# Substitutions in a nanobody designed against an FMN-binding domain-containing protein

Target, an FMN-binding domain-containing protein from Erysipelotrichales: MKKLMLFAMAILLCGCSGNTKKEETKKTVYKDGTYTTTATGYGGEFQVETTIKNDKVVDIVVKEHNETPSIGGVAMEQMIEKMKTENKYDVDTISGATKTSQALKDAVKNAYEKAKNTTE

Starting nanobody (binder), numbered sequentially along the chain: QVQLQESGGGLVQAGGSLRLSCATSTHISSFLAMAWFRQAPGKEREFVAVLLILVRSTDYANSVKNRFTISRDNAKNTVYLQMNSLKPEDTAVYYCAASTNPFSYSKPEEYDNWGQGTQVTVSS

Modelled complex:
């Protein structure tokens, strides 16, 4: 009882209070925010909203567009999921939807560039 | 664990309108595709309409184009099917379905989450 209490206090005071938190000043490369960029696909121009939080892409929303649902539409759905999961814009394009795929990559890349222009 | 619940079915005269609702137990953005299918007695389940969730794109079976409209209300976690100019051949059980894989969205086997269905009956 006394030994356990003394051991616990000694461990806590010696180890825990001497344990400096390894918290370095965290700097982000990208400013948190939602960035609107344009893409030019097969069906014309459309807007992409990319939300970045703590250097992670947490959301990508494609606004009004005229891409063919079963071709460009499904390609963008799949690429957005990969971009969010892998936290990068540079994912593989989708076979059969190359123009729409590249347009989406460029729009999300440009959102990253907009976010990076802050002095951080 | 995802639950889909259809409502709004019923009996309607030819030329009439109905609005079906599909409420989800999760936020709609948890899916990449949400769709309506239908099945008449003795027939296979057929594609009616789809909403691609992230890109806000829609597609329809030829038999319902310009008569049916799929839409959503994110605040209510609900997808709708507005059915106008109804015909007796629209009589079926209507099913809501959801998928995290939008590829081949007109095929029922691409959907892992299904509602129990709502009956639509269109009388002559």
């Amino acid at each position: 009882m006394k030994k356990l209490m003394l051991f616990a206090m000694a461990i806590l005071l010696c180890g825990c209070s001497g344990n400096t938190k390894k918290e370095e000043t965290k700097k982000t490369v990208y400013k948190d925010g939602t960035y609107t960029t344009t893409a030019t696909g097969y069906g014309g121009e459309f807007q992409v909203e990319t939300t970045i939080k703590n250097d992670k892409v947490v959301d990508i929303v494609v606004k009004e567009h005229n891409e063919t649902p079963s071709i460009g539409g499904v390609a963008m759905e799949q690429m957005i999921e990969k971009m969010k999961t892998e936290n990068k814009y540079d994912v593989d394009t989708i076979s059969g939807a190359t123009k729409t795929s590249q347009a989406l990559k460029d729009a999300v890349k440009n959102a990253y560039e907009k976010a990076k222009n802050t002095t951080e | 664990q995802v639950q889909l619940q259809e409502s709004g079915g019923g009996l309607v005269q030819a030329g009439g309108s109905l609005r079906l609702s599909c409420a989800t137990s999760t936020h709609i953005s948890s899916f990449l595709a949400m769709a309506w299918f239908r099945q008449a007695p003795g027939k296979e389940r057929e594609f009616v309409a789809v909403l691609l969730i992230l890109v806000r794109s829609t597609d329809y079976a030829n038999s319902v184009k310009n008569r049916f409209t799929i839409s959503r209300d994110n605040a209510k976690n609900t997808v709708y099917l507005q059915m106008n100019s109804l015909k007796p051949e629209d009589t079926a059980v209507y099913y809501c379905a959801a998928s995290t894989n939008p590829f081949s969205y007109s095929k029922p086997e691409e959907y892992d989450n299904w509602g129990q269905g709502t009956q639509v009956t269109v009388s002559s």

All structures and binding changes are computational predictions rather than measurements.

## The binder loops and the target helix

Trial 1. L32H+L52H appears highly unfavorable to predicted binding. In the starting design, binder L32 (CDR1) rests against target E77, while L52 (CDR2) covers target P69, G73, V74 and E77. The variant has no reliable pose. Polar histidine may suit this largely nonpolar patch poorly, although either substitution could be responsible. The starting design remains the incumbent.

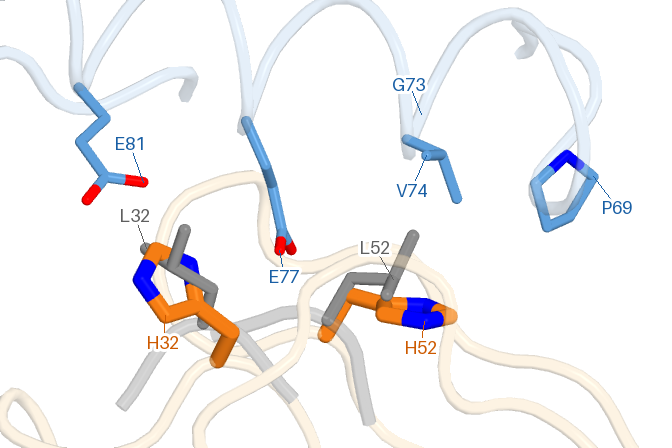
L32H+L52H near target P69, G73, V74, E77 and E81, with old side chains gray, new ones orange and target residues blue. In every panel, a dashed line is a polar contact in that particular model; only those that persist from model to model count as bonds in the text.

Trial 2. With N101K, predicted affinity is about the same. Binder N101 (CDR3) only grazes target Q78, and lysine finds no lasting partner. The added charge probably faces solvent, and the incumbent stands.

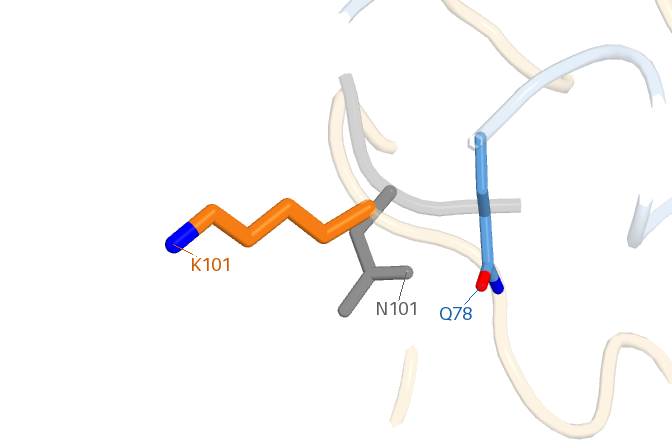
N101K beside target Q78.

Trial 3. L54I+S57Y is expected to weaken binding greatly. In CDR2, L54 packs against target E77 and I80 and makes a backbone hydrogen bond to E77, while S57 sits against target P69. Branching near the backbone at 54 or a bulky ring at 57 could disturb the loop, but the variant's pose is too uncertain to tell. The pair is discarded.

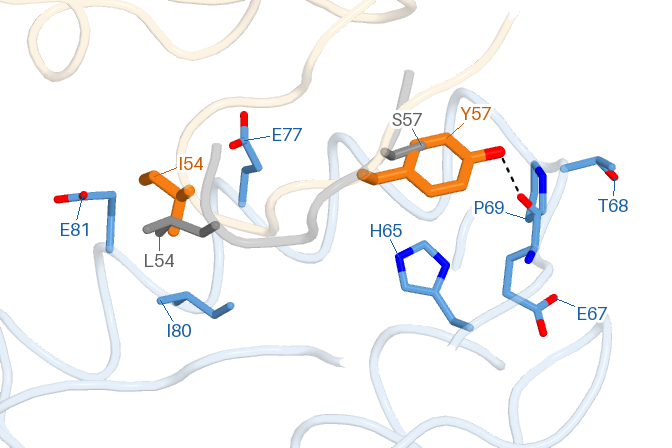
L54I+S57Y with target H65, P69, E77 and I80.

Trial 4. Modelled binding by the L52W+V55R variant falls far behind the incumbent's. Binder V55 nestles among target V62, G73, M76 and E77, with backbone hydrogen bonds to H65 and E77. Both substitutions enlarge closely packed side chains, and arginine adds charge to a mostly nonpolar site. Crowding could explain why no dependable pose emerges, and neither is kept.

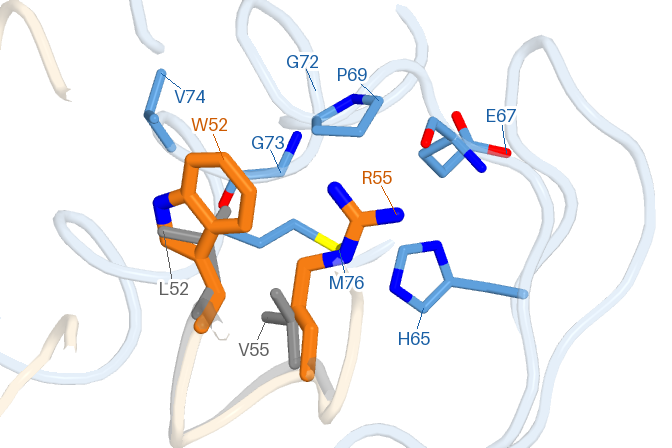
L52W+V55R laid onto the earlier design's pose, near target H65, P69, G73, V74 and M76.

Trial 5. The computed outcome of I53R+D59W is a large loss of binding. In CDR2, I53 scarcely meets target E77, and binder D59 lies against target P69. The variant cannot be placed with confidence, and these sparse original contacts do not explain the size of the loss. The incumbent is unchanged.

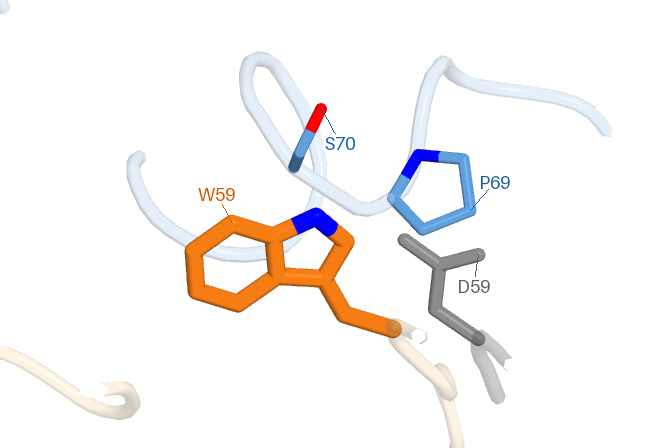
D59W near target P69 and S70.

## The polar face of the helix and its surroundings

Trial 6. The L54H+F103N variant is predicted to bind more strongly than the incumbent. H54 retains leucine's contacts with target E77 and I80, and adds hydrogen bonds to E77 and K84 and a backbone pairing with V62. In CDR3, N103 hydrogen-bonds to target Q78, which phenylalanine only brushed. Binder R56 gains packing on target V61 and P102 a backbone bond to Q78, while binder D59 withdraws from P69. Both new side chains plausibly suit the helix's polar groups, though their contributions cannot be separated. The variant becomes the incumbent.

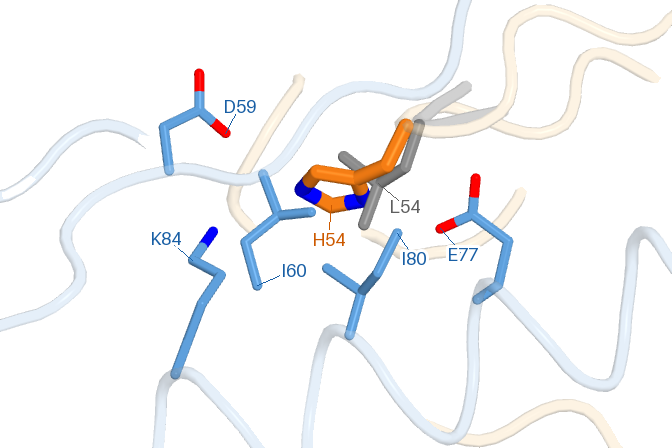
L54H among target D59, I60, E77, I80 and K84.

Trial 7. S29F+D59E appears strongly unfavorable to modelled binding. At CDR1 position 29, phenylalanine, like serine, hardly reaches target K84, and it only skims V61. Binder E59 restores packing on target P69. However, H54 loses its hydrogen bond to target K84, and Y105 (CDR3) loses both its bond to the target S70 backbone and its packing on V74. These indirect losses probably outweigh the new contact, and the pair is dropped.

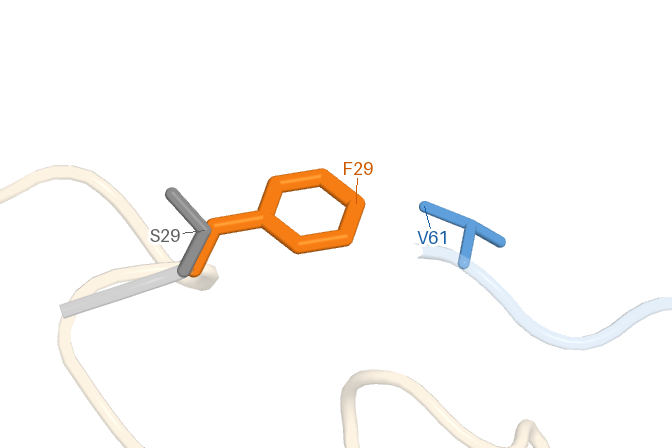
S29F near target V61.

Trial 8. With V55Q+S57N, predicted affinity drops sharply. In the incumbent, V55 fits against target G73, M76 and E77, and S57 hydrogen-bonds to target H65 while touching P69. The variant yields no trustworthy pose. As in trials 3 and 4, larger side chains may lack room at these positions, so V55 and S57 stay.

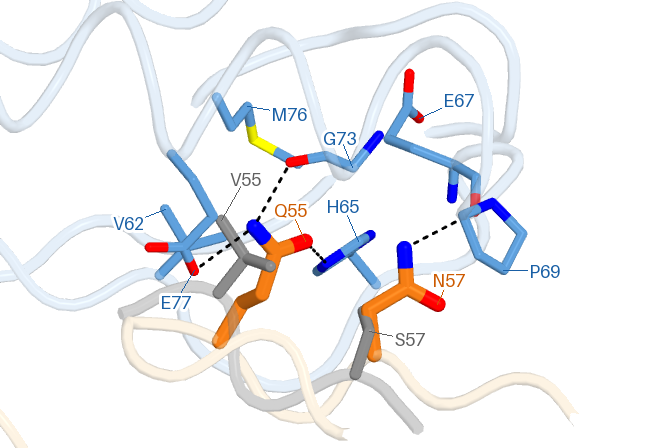
V55Q+S57N with target V62, H65, P69, G73, M76 and E77.

Trial 9. P102L is expected to strengthen binding. This CDR3 position keeps its backbone hydrogen bond to target Q78, and leucine additionally reaches target V74. The gain belongs to this single substitution and may reflect extra nonpolar contact or release of proline's backbone constraint. L102 is carried forward.

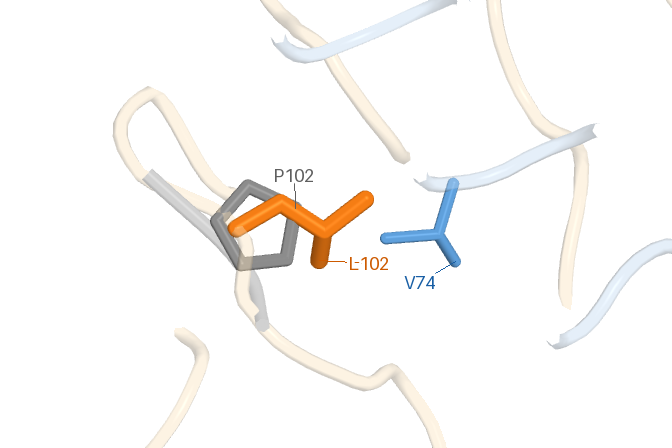
P102L beside target V74.

## The center of CDR2

Trial 10. Modelled binding by the I53T+H54K variant trails the incumbent's. T53 preserves isoleucine's backbone hydrogen bond to target E77. K54 forms a salt bridge with E77, but gives up histidine's packing on target I60 and E77, and replaces the hydrogen bond to target K84 with a close approach of like charges. Binder L52 and V55 also lose target P69 and G73, respectively. Repulsion and looser packing may outweigh the salt bridge, and the incumbent stands.

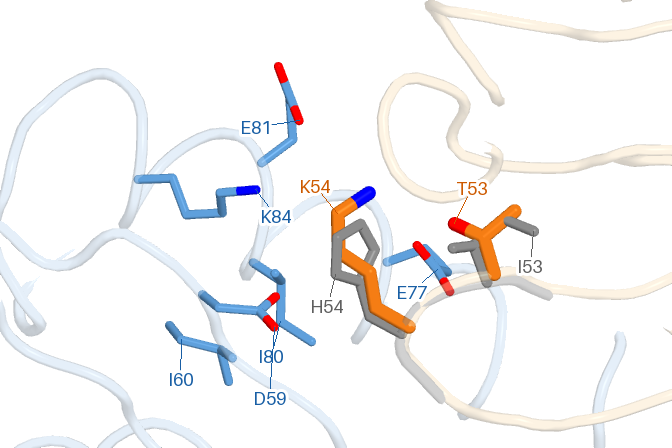
I53T+H54K with target I60, E77, I80 and K84.

Trial 11. For H54Y+T58M, the computed result is a loss of binding. Y54 still hydrogen-bonds to target K84 and packs on E77 and I80, but lacks histidine's side-chain bond to E77 and its contact with I60. M58, like threonine, is marginal to target P69. Binder D59 gains P69 and L102 gains target E77, while L52 loses P69. Histidine may be better shaped to link E77 and K84, although M58 could contribute. Neither substitution is retained.

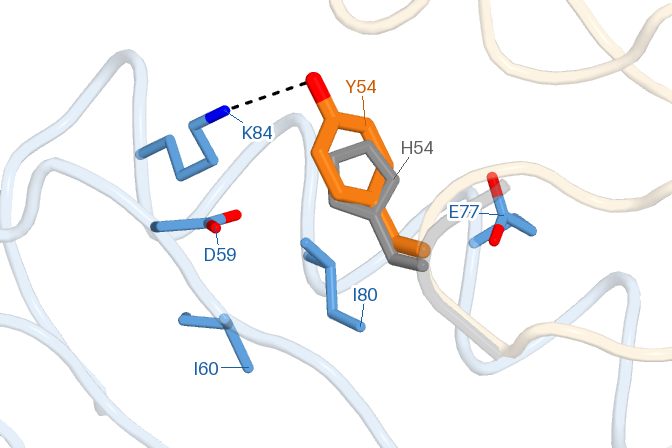
H54Y among target D59, I60, E77, I80 and K84.

Trial 12. The L52Q+I53V variant is predicted to bind more weakly than the incumbent. Q52 keeps leucine's packing on target P69, G73 and E77 and adds a hydrogen bond to the P69 backbone. V53 maintains the backbone bond to E77, but binder V55 loses target G73. The new hydrogen bond may not repay the cost of burying an amide, though the smaller V53 could also matter. The incumbent is retained.

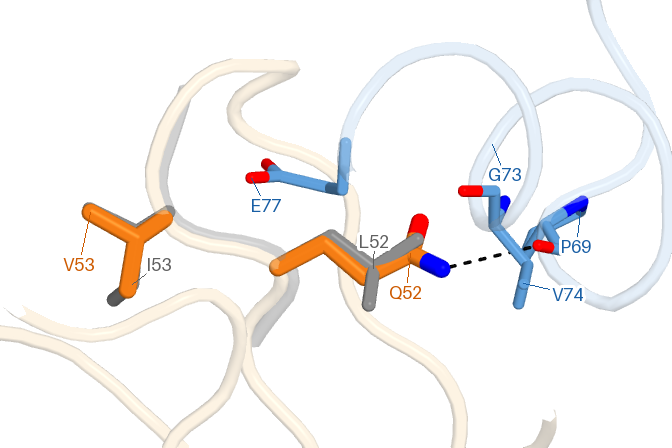
L52Q+I53V with target P69, G73, V74 and E77.

## Contacts around the target strand and the P69–S70 loop

Trial 13. L32S+R56Y appears favorable to predicted binding. S32 stays against target E77 but relinquishes leucine's contact with E81. In CDR2, Y56 keeps arginine's packing on target V61 and adds K63, while binder L52 regains target V74. A neutral ring can lie along a lysine without repelling it, which may explain the gain, although S32 could share the credit. Both substitutions enter the incumbent.

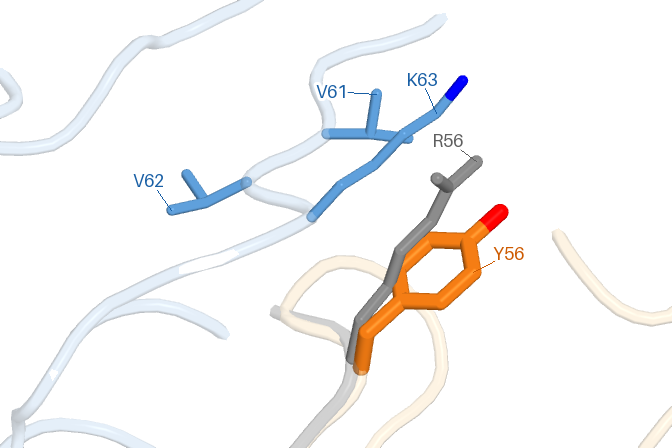
R56Y beside target V61, V62 and K63.

Trial 14. With L52P, predicted affinity falls steeply. Of leucine's contacts with target P69, G73, V74 and E77, proline retains only E77. Binder V55 loses packing on target V62 and G73 and trades its backbone bond to H65 for packing. Y56 gains a backbone pairing with V62, evidently too little to compensate. Proline probably both uncovers the nonpolar patch and reshapes CDR2, so L52 stays.

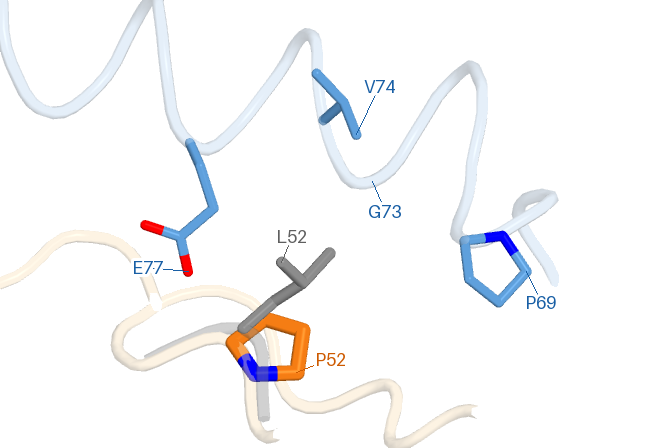
L52P with target P69, G73, V74 and E77.

Trial 15. S29T+Y105D is expected to weaken binding. S29 now makes a backbone hydrogen bond to target K84, which T29 loses. D105 still touches target S70 and V74, but lacks tyrosine's packing on P69 and its bond to the S70 backbone, although binder D59 returns to P69. A short, charged side chain seems a poor replacement for the ring, but either substitution may contribute. The pair is set aside.

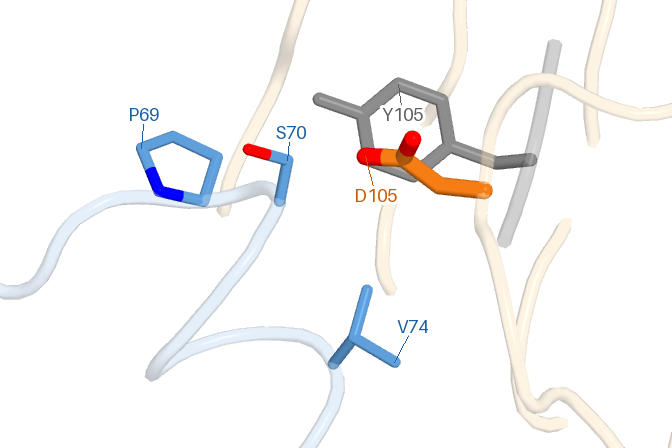
Y105D near target P69, S70 and V74.

Trial 16. Modelled binding by the Y56R+N103F variant, which restores two starting residues, falls below the incumbent's. R56 keeps target V61 but brings positive charge close to K63, where tyrosine packed. F103 only brushes target V74 and Q78, forfeiting asparagine's hydrogen bond, and binder L52 loses V74. This supports Y56 and N103 as a pair without distinguishing them, and both remain.

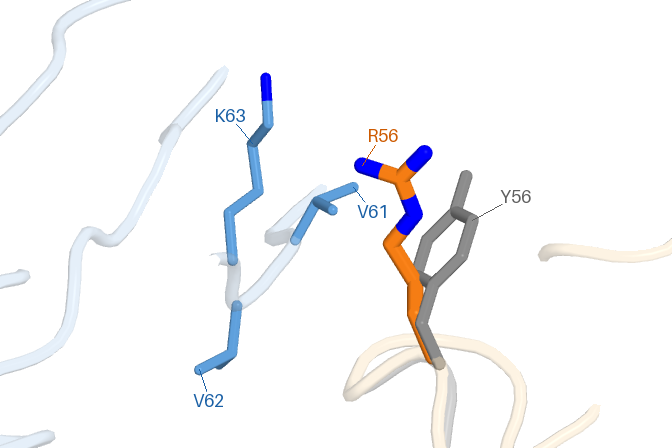
Y56R beside target V61, V62 and K63.

## The interface as a whole

The best design is the variant from trial 13, carrying L32S+L54H+R56Y+P102L+F103N. It is predicted to bind far more strongly than the starting design, with a confidently modelled interface.

Final nanobody: QVQLQESGGGLVQAGGSLRLSCATSTHISSFSAMAWFRQAPGKEREFVAVLLIHVYSTDYANSVKNRFTISRDNAKNTVYLQMNSLKPEDTAVYYCAASTNLNSYSKPEEYDNWGQGTQVTVSS

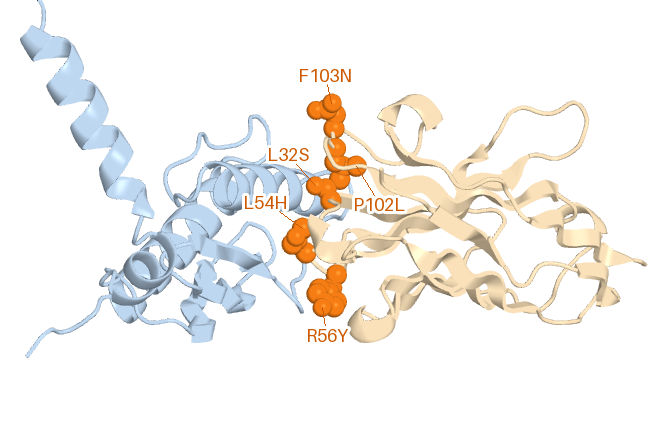
The final complex, with the target pale blue, the binder pale orange and side chains that differ from the start as orange spheres.

The predictions favor a closely fitted CDR2 around target E77, which receives backbone hydrogen bonds from binder positions 53 to 55. Leucine at 52 covers target P69, G73 and V74, compact valine at 55 fits against V62, G73 and M76, and small, polar serine at 57 bonds to H65. Histidine at 54 links target E77 and K84 while packing on I80, and a neutral aromatic residue at 56 lies over V61 and K63.

In CDR3, the predictions favor asparagine at 103 to bond with target Q78 and tyrosine at 105 to cover P69, S70 and V74. Leucine is preferred to proline at 102, although only its backbone bond to Q78 persists in the final model. In CDR1, serines at 29 and 32 suffice beside target K84 and E77.

The predictions argue against proline at binder position 52 and, less directly because those substitutions come in pairs, against polar or oversized residues there, larger side chains at 55 and 57, and positive charge facing target K63 or K84. They also disfavor adding a salt bridge or hydrogen bond at the expense of the surrounding packing.